The target is an HMA domain-containing protein from Mucilaginibacter: MIEIFKTNVENERQAKSLLVLLHQHFSSTEINFDLDDCDRILRVKGEKFCSLNIIKILADKGFECQALE

The starting design is a minibinder of 92 residues: NNKNKRARGRLFPSKKEQQELKEFVEYLVKKFPGAPKRTVKLAKILLEVMPENLPKGIRILDQKIKKLEKSKNADKDELEFFKEFLDFVDSL

The two are predicted to dock like this:
Amino acid sequence: MIEIFKTNVENERQAKSLLVLLHQHFSSTEINFDLDDCDRILRVKGEKFCSLNIIKILADKGFECQALE
Amino acid sequence: NNKNKRARGRLFPSKKEQQELKEFVEYLVKKFPGAPKRTVKLAKILLEVMPENLPKGIRILDQKIKKLEKSKNADKDELEFFKEFLDFVDSL
Repeated sequence: MIEIFKTNVENERQAKSLLVLLHQHFSSTEINFDLDDCDRILRVKGEKFCSLNIIKILADKGFECQALE
Repeated sequence: NNKNKRARGRLFPSKKEQQELKEFVEYLVKKFPGAPKRTVKLAKILLEVMPENLPKGIRILDQKIKKLEKSKNADKDELEFFKEFLDFVDSL
């Protein structure tokens, strides 16, 4: 299972902080940001996770996050 | 006319087609050495998406191409890379 999100994460410091938080909630997932992409892509790959929880986690930290469909 | 729409209605590529997609992206990387790293990164992500949901992968690829076509400063190698990728996917 893989999901891709458009975000407004701006820099590596923000991305690293979010990765720590995301790994606390999703311990068995691969999580990567591609900040060079104009959509500031977040990639999440794993067997079982909820996209709505990812969106909420980023929103709670003040970041936009929308699943690409 | 049928070949122009063949892949867009299918949910899953065959195992053989998945391998062909991977090999074609490798070919595109060699054909467009000037394409930015973000191009190859997104293409590899799409190789992970398409086996699970081919239409979703195609929509994301199509949206990226349209966005690049509207940009006056789009990288030409990036645009051509994605156009050839979409053409190949549509031919499956």

The site on the target combines strand residues (Met1 through Ile4, Lys6, Asp34, Ile41, Arg43 and Lys45), an acidic loop from Asp36 to Asp39, and Leu68 and Glu69 at the chain's end. The binder meets it with its third and fourth helices. Every structure and binding effect here is a model prediction, and experiments might show something different.

We compare each variant with the reference, the best design up to that point. Mutations are always in the binder.

We begin with L42F and N73D, which together are predicted to be beneficial. On helix 3, Leu42 only grazes the target's Asp37, whereas Phe42 rests against the target's Ile41. The binder's Arg59 also gains a hydrogen bond to the backbone of target Glu69. Loop position 73 makes no lasting contact either way. Added hydrophobic contact is a plausible explanation, though the mutations are not tested separately. This variant becomes the reference.

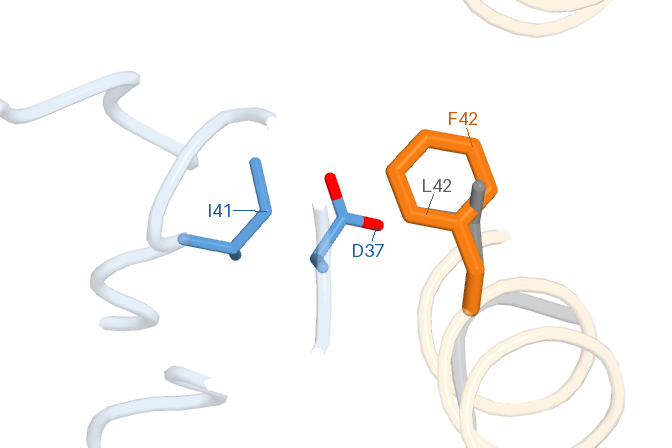
L42F with target Asp37 and Ile41; in the close-ups, the old side chain is gray, the new one orange and target residues blue. Throughout, dashed lines are the polar contacts of just the one model drawn; the description keeps to bonds found in a majority of the models.

With E52F and Q63H, predicted affinity is much lower. Glu52 lies against the target's Met1 and hydrogen-bonds to the backbone of its Ile2; phenylalanine cannot make that bond and finds no stable contact. His63 gives up glutamine's light touch on target Glu69, and the Arg59 hydrogen bond goes too. We keep neither mutation.

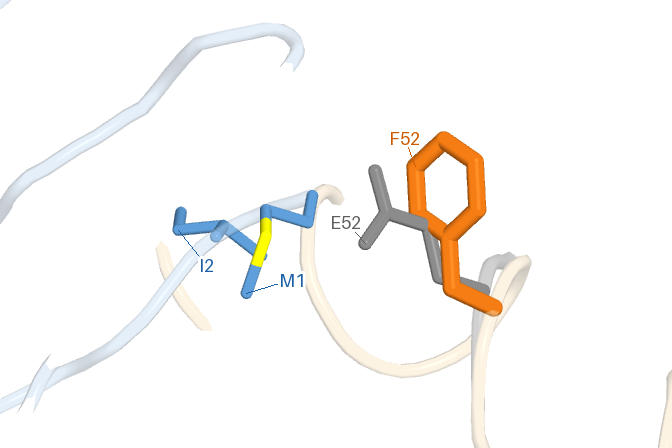
E52F with target Met1 and Ile2.

Pairing E48Q with R59Y is predicted to be strongly deleterious. In the reference, Glu48 sits against the target's Ile2 and forms salt bridges with its Arg43 and Lys45, while Arg59 holds the target's Glu69. Both mutations remove a charge that complements the target, which may be why the binder can no longer be placed reliably. The reference stands.

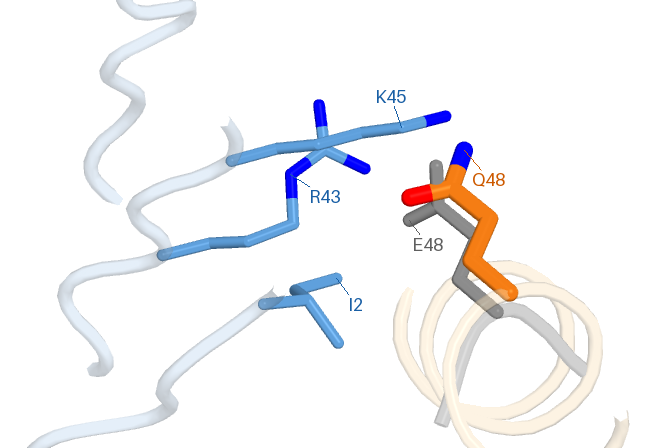
E48Q with target Ile2, Arg43 and Lys45.

The variant carrying K41L and K67Y is expected to be a much weaker binder, and we set it aside. Lys41 only brushes the target's Asp34, but Lys67 lies along the target's Cys38 and Asp39, forming a salt bridge with the latter. The new complex is too uncertain to inspect, though losing positive charge beside an acidic patch is a reasonable suspect.

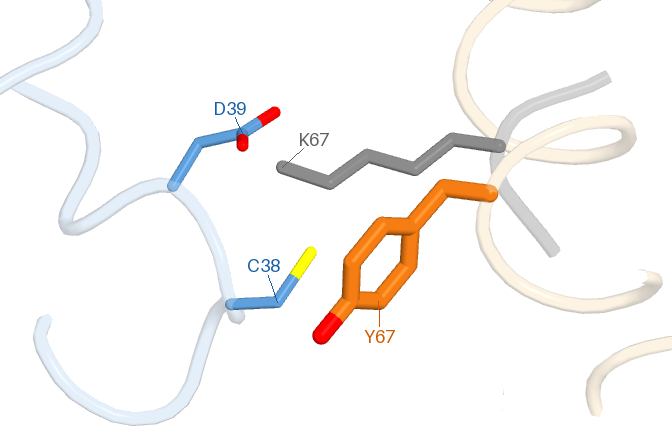
K67Y with target Cys38 and Asp39.

Next come K37R and E52D, and predicted affinity is lower. Binder position 37 stays clear of the target with either residue. Aspartate at 52 keeps the charge but is a carbon shorter, and here it loses the target's Met1 and Ile2. The binder's Lys56 and Arg59 also loosen their hold on target Glu69. The pair is not adopted.

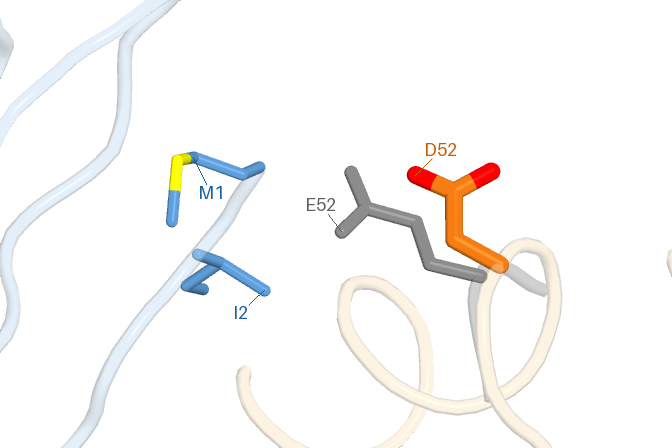
E52D with target Met1 and Ile2.

R38K together with K56N gives a large drop in predicted affinity. Arg38 normally leans on the target's Asp36, and Lys56 forms a salt bridge with the target's Glu3 while touching its Glu69. Short, neutral asparagine could not supply that bridge, but without a trustworthy model of the complex we cannot apportion the loss. We stay with the reference.

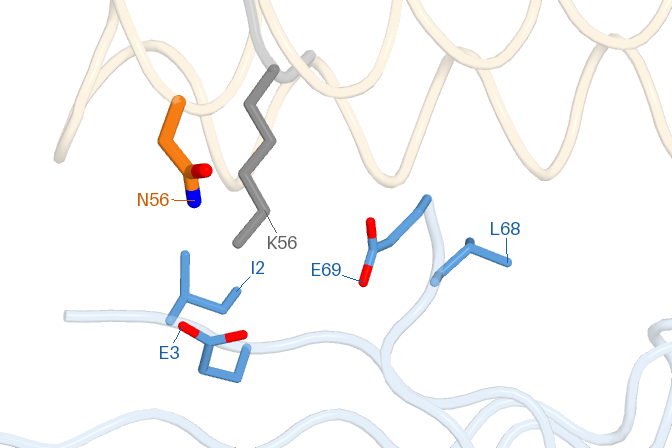
K56N with target Ile2, Glu3, Leu68 and Glu69.

G9K, on its own, is predicted to be neutral. This position lies on helix 1, and neither glycine nor lysine engages the target, so the added charge apparently has nothing to act on. It is not carried forward.

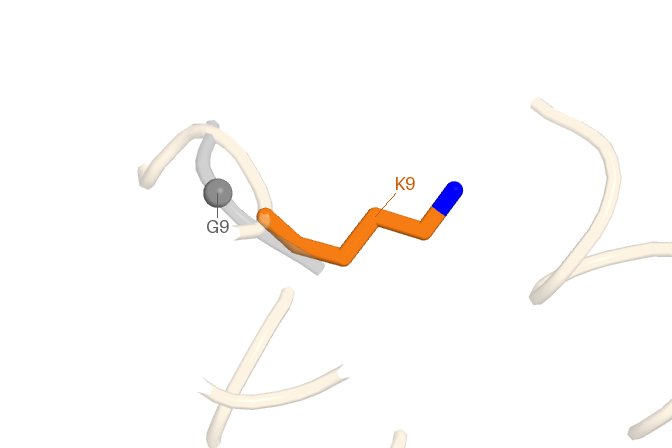
G9K, with no target residue close enough to be drawn.

The single mutation E52L is expected to make a weaker binder. Leucine only skims the target's Met1 and Ile2, and the hydrogen bond to the Ile2 backbone is gone. Although those neighbors have hydrophobic side chains, their exposed backbone seems to call for a polar partner. Glu52 remains.

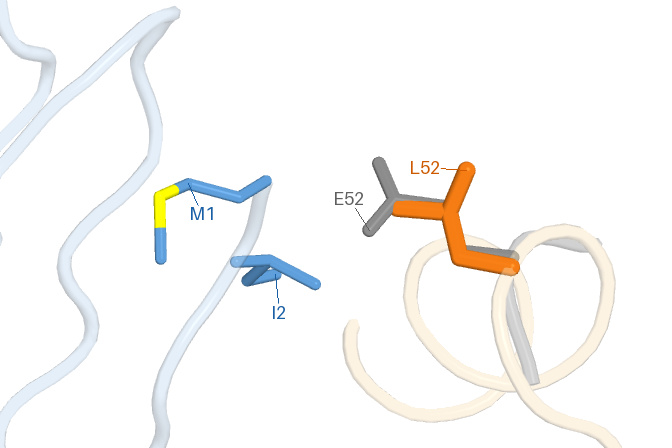
E52L with target Met1 and Ile2.

For E48D with I60V, predicted affinity falls a long way. Each mutation trims one carbon: from Glu48, which reaches the target's Ile2, Arg43 and Lys45, and from Ile60, which rests on the target's Leu68. No dependable binding arrangement emerges, so we discard both. Reach may matter at either position, even when the chemistry is conserved.

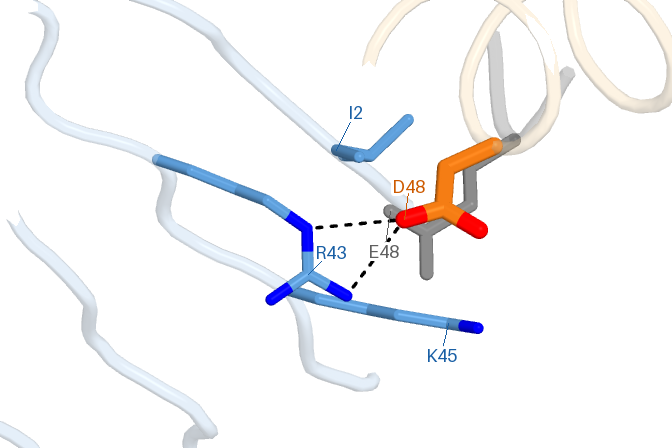
E48D with target Ile2, Arg43 and Lys45.

Two charge reversals, E48K and E52K, are together predicted to be highly deleterious. Lysine at 48 would face the target's Arg43 and Lys45, turning attraction into repulsion, and lysine at 52 cannot accept a hydrogen bond from the target's Ile2 backbone. That is chemical inference, since the binder's position is left unresolved. The reference is unchanged.

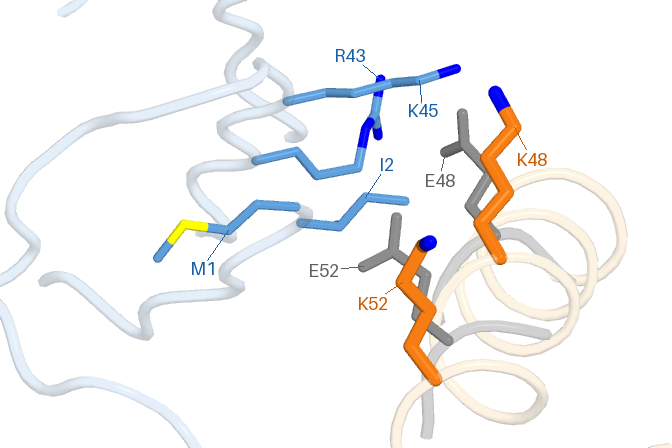
E48K and E52K with target Met1, Ile2, Arg43 and Lys45.

Now E52D returns alongside K64R, and this variant is expected to be a much stronger binder. Arg64 keeps lysine's salt bridges to the target's Asp37 and Asp39 and adds contact with its Cys38. Asp52 again loses the target's Met1 and Ile2, while the Phe42 contact with target Ile41 and the Arg59 hydrogen bond both lapse. Arginine's broad guanidinium group may suit the acidic loop well enough to outweigh these losses, although this pair cannot establish that. Both mutations enter the reference.

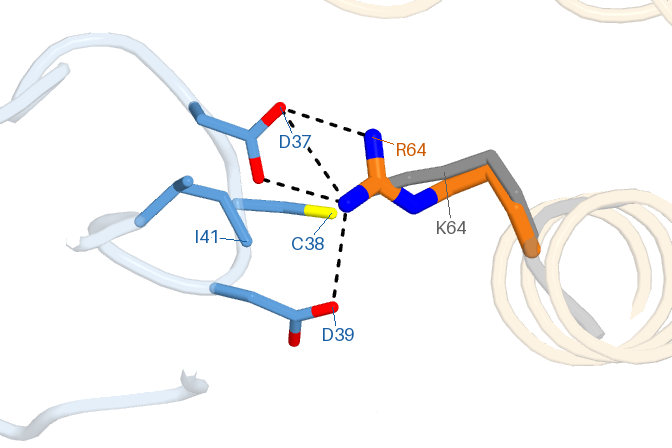
K64R with target Asp37, Cys38, Asp39 and Ile41.

Combining R38E and E48P leaves predicted affinity far lower. Glu38 would put a negative charge where arginine meets the target's Asp36. Pro48 removes the partner of the target's Arg43 and Lys45 and may distort helix 3. Either could explain why no convincing complex is found, and neither is retained.

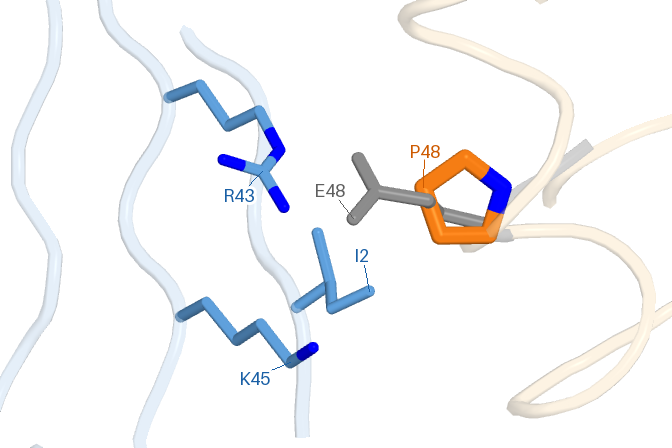
E48P with target Ile2, Arg43 and Lys45.

R38V with the reversion R64K is predicted to be markedly deleterious. Val38 touches the target's Asp36 and Asp37, but offers them no positive charge. Lys64 preserves the salt bridges and loses target Cys38. New contacts, from Phe42 to target Ile41 and from Lys67 to target Asp39, evidently do not compensate. The result fits a preference for arginine at either position, and we keep both arginines.

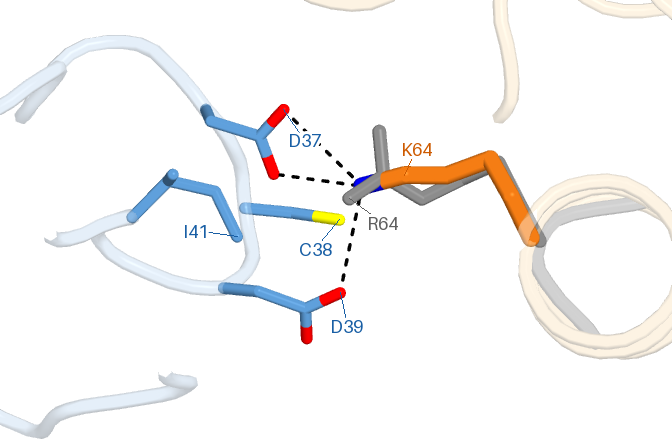
R64K with target Asp37, Cys38, Asp39 and Ile41.

With F42Q and Q63N, we expect a far weaker binder. In this reference, Phe42 has only glancing contact with the target's Asp37 and Ile41, and Gln63 hydrogen-bonds to the backbone of target Glu69. Glutamine at 42 sacrifices hydrophobic surface, and asparagine at 63 may fall short of that bond, but the modelled complex is too doubtful to tell. We drop the pair.

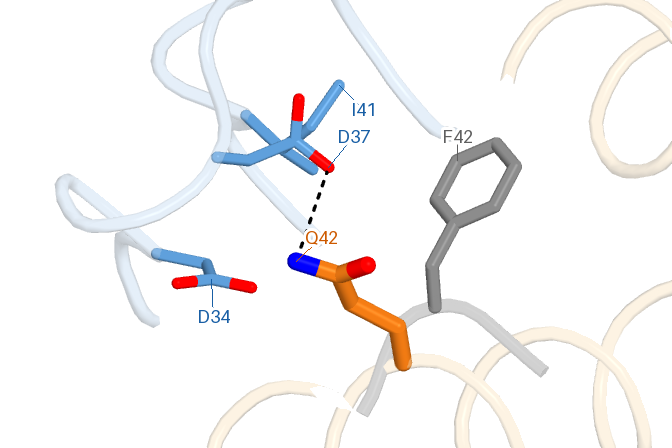
F42Q with target Asp34, Asp37 and Ile41.

When R38E is paired with R59K, predicted affinity is lower. Glu38 keeps only marginal contact with the target's Asp36 and Asp37, as we might expect of like charges. Lys59 sits more closely against target Glu69 than arginine does, and the binder's Lys41 gains a salt bridge to target Asp34. Repulsion at the loop may outweigh those gains. The reference holds.

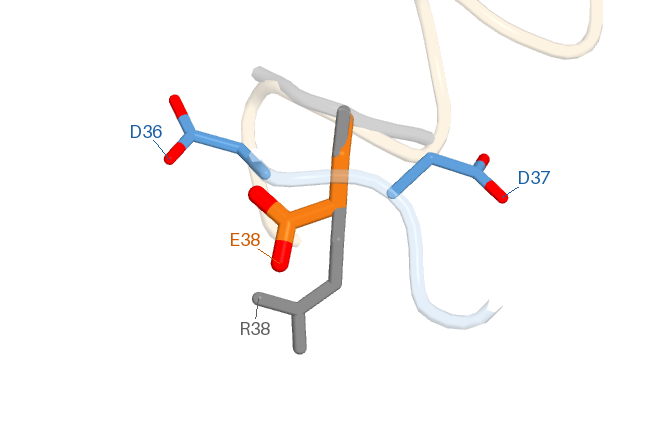
R38E with target Asp36 and Asp37.

P51E alone is predicted to be beneficial. Neither residue has a persistent contact with the target, yet Asp52 next door now settles against the target's Met1 and Ile2, and Phe42 regains the target's Ile41. The effect appears indirect: removing a proline may let helix 3 take a more regular shape and present its side chains better. This becomes the reference.

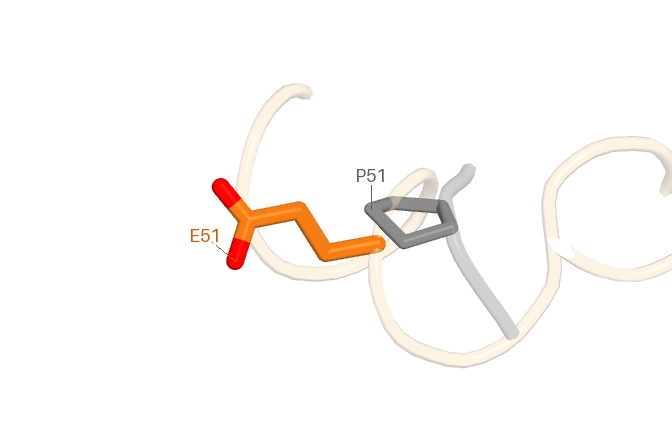
P51E, with no target residue near enough to be drawn.

I45L leaves predicted affinity essentially unchanged. Ile45 rests on the target's Ile4, and leucine keeps that contact while also reaching the target's Arg43. Either hydrophobic shape seems to serve here, and we retain isoleucine.

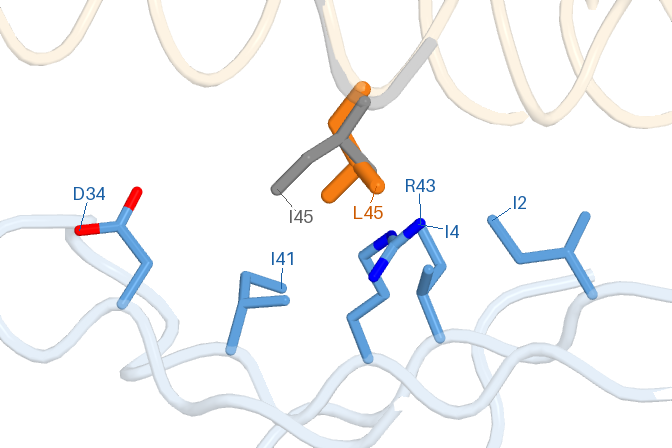
I45L with target Ile2, Ile4, Asp34, Ile41 and Arg43.

The combination of F42W and I60K is predicted to be severely deleterious. Phe42 lies against the target's Ile41, and Ile60 nestles among the target's Ile4, Leu68 and Glu69. Tryptophan may be too bulky, and lysine brings a charge onto a largely hydrophobic patch. With no credible placement of the binder, these remain hypotheses, and both mutations are left out.

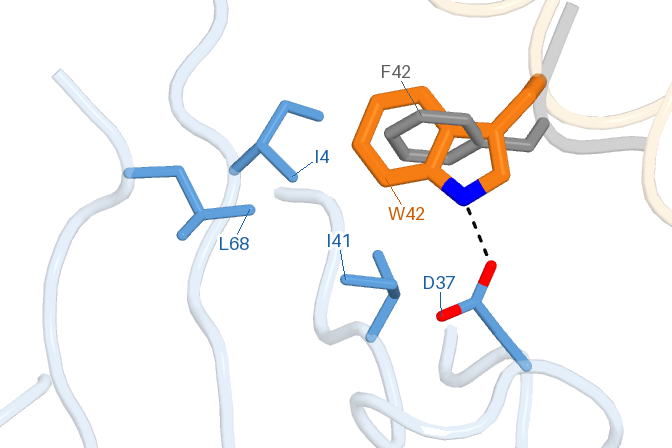
F42W with target Ile4, Asp37, Ile41 and Leu68.

R64T by itself is expected to give a much weaker binder. Threonine loses the salt bridges to the target's Asp37 and Asp39 and the contact with its Cys38, which the binder's Lys67 also releases. Phe42 picks up the target's Ile4, apparently to little avail. This isolates position 64 as important, probably because the loop needs a long, positive side chain. Arg64 stays.

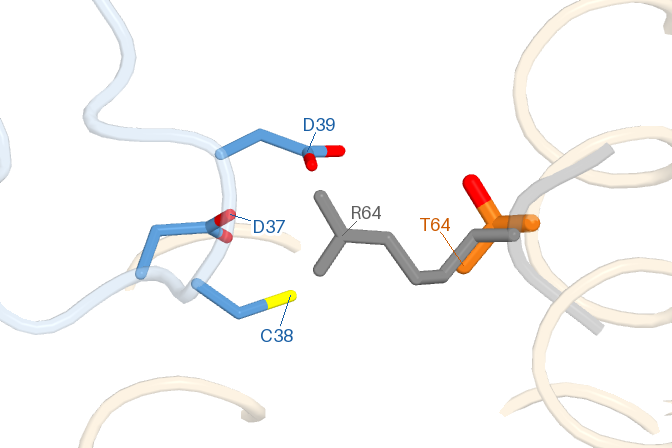
R64T with target Asp37, Cys38 and Asp39.

The best design overall is the reference reached with P51E. It carries L42F, P51E, E52D, K64R and N73D, has a confidently modelled interface, and is expected to be a much stronger binder than the starting design.

Its sequence is: NNKNKRARGRLFPSKKEQQELKEFVEYLVKKFPGAPKRTVKFAKILLEVMEDNLPKGIRILDQRIKKLEKSKDADKDELEFFKEFLDFVDSL

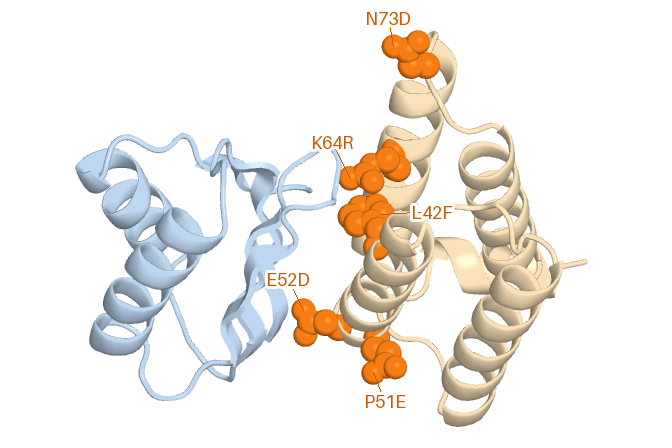
The final complex, with the target pale blue, the binder pale orange and side chains that differ from the start as orange spheres.

So what does this target want? The predictions favor long, positive side chains facing its acidic loop, most clearly Arg64 between the target's Asp37 and Asp39. Binder Lys67 also pairs with Asp39, and Arg38 and Lys41 meet target Asp36. Around the target's Glu3 and Glu69, the favored design keeps Lys56 and Arg59, with Gln63 supplying a hydrogen bond to the Glu69 backbone.

Over the target's Ile2, Ile4, Ile41 and Leu68, it uses hydrophobic residues: Phe42, isoleucine or leucine at 45, Val49 and Ile60. Opposite the target's Arg43 and Lys45, it keeps Glu48. At binder position 52, an acidic side chain can bond to the target's Ile2 backbone; aspartate does so in the final design, where glutamate has replaced the neighboring Pro51.

The predictions argue against a short, neutral residue at 64, a hydrophobic one at 52, and proline at 51. They also discourage replacing Arg38 or Glu48, shortening or charging Ile60, and making Phe42 polar or larger, though those warnings rest on paired mutations and are less certain.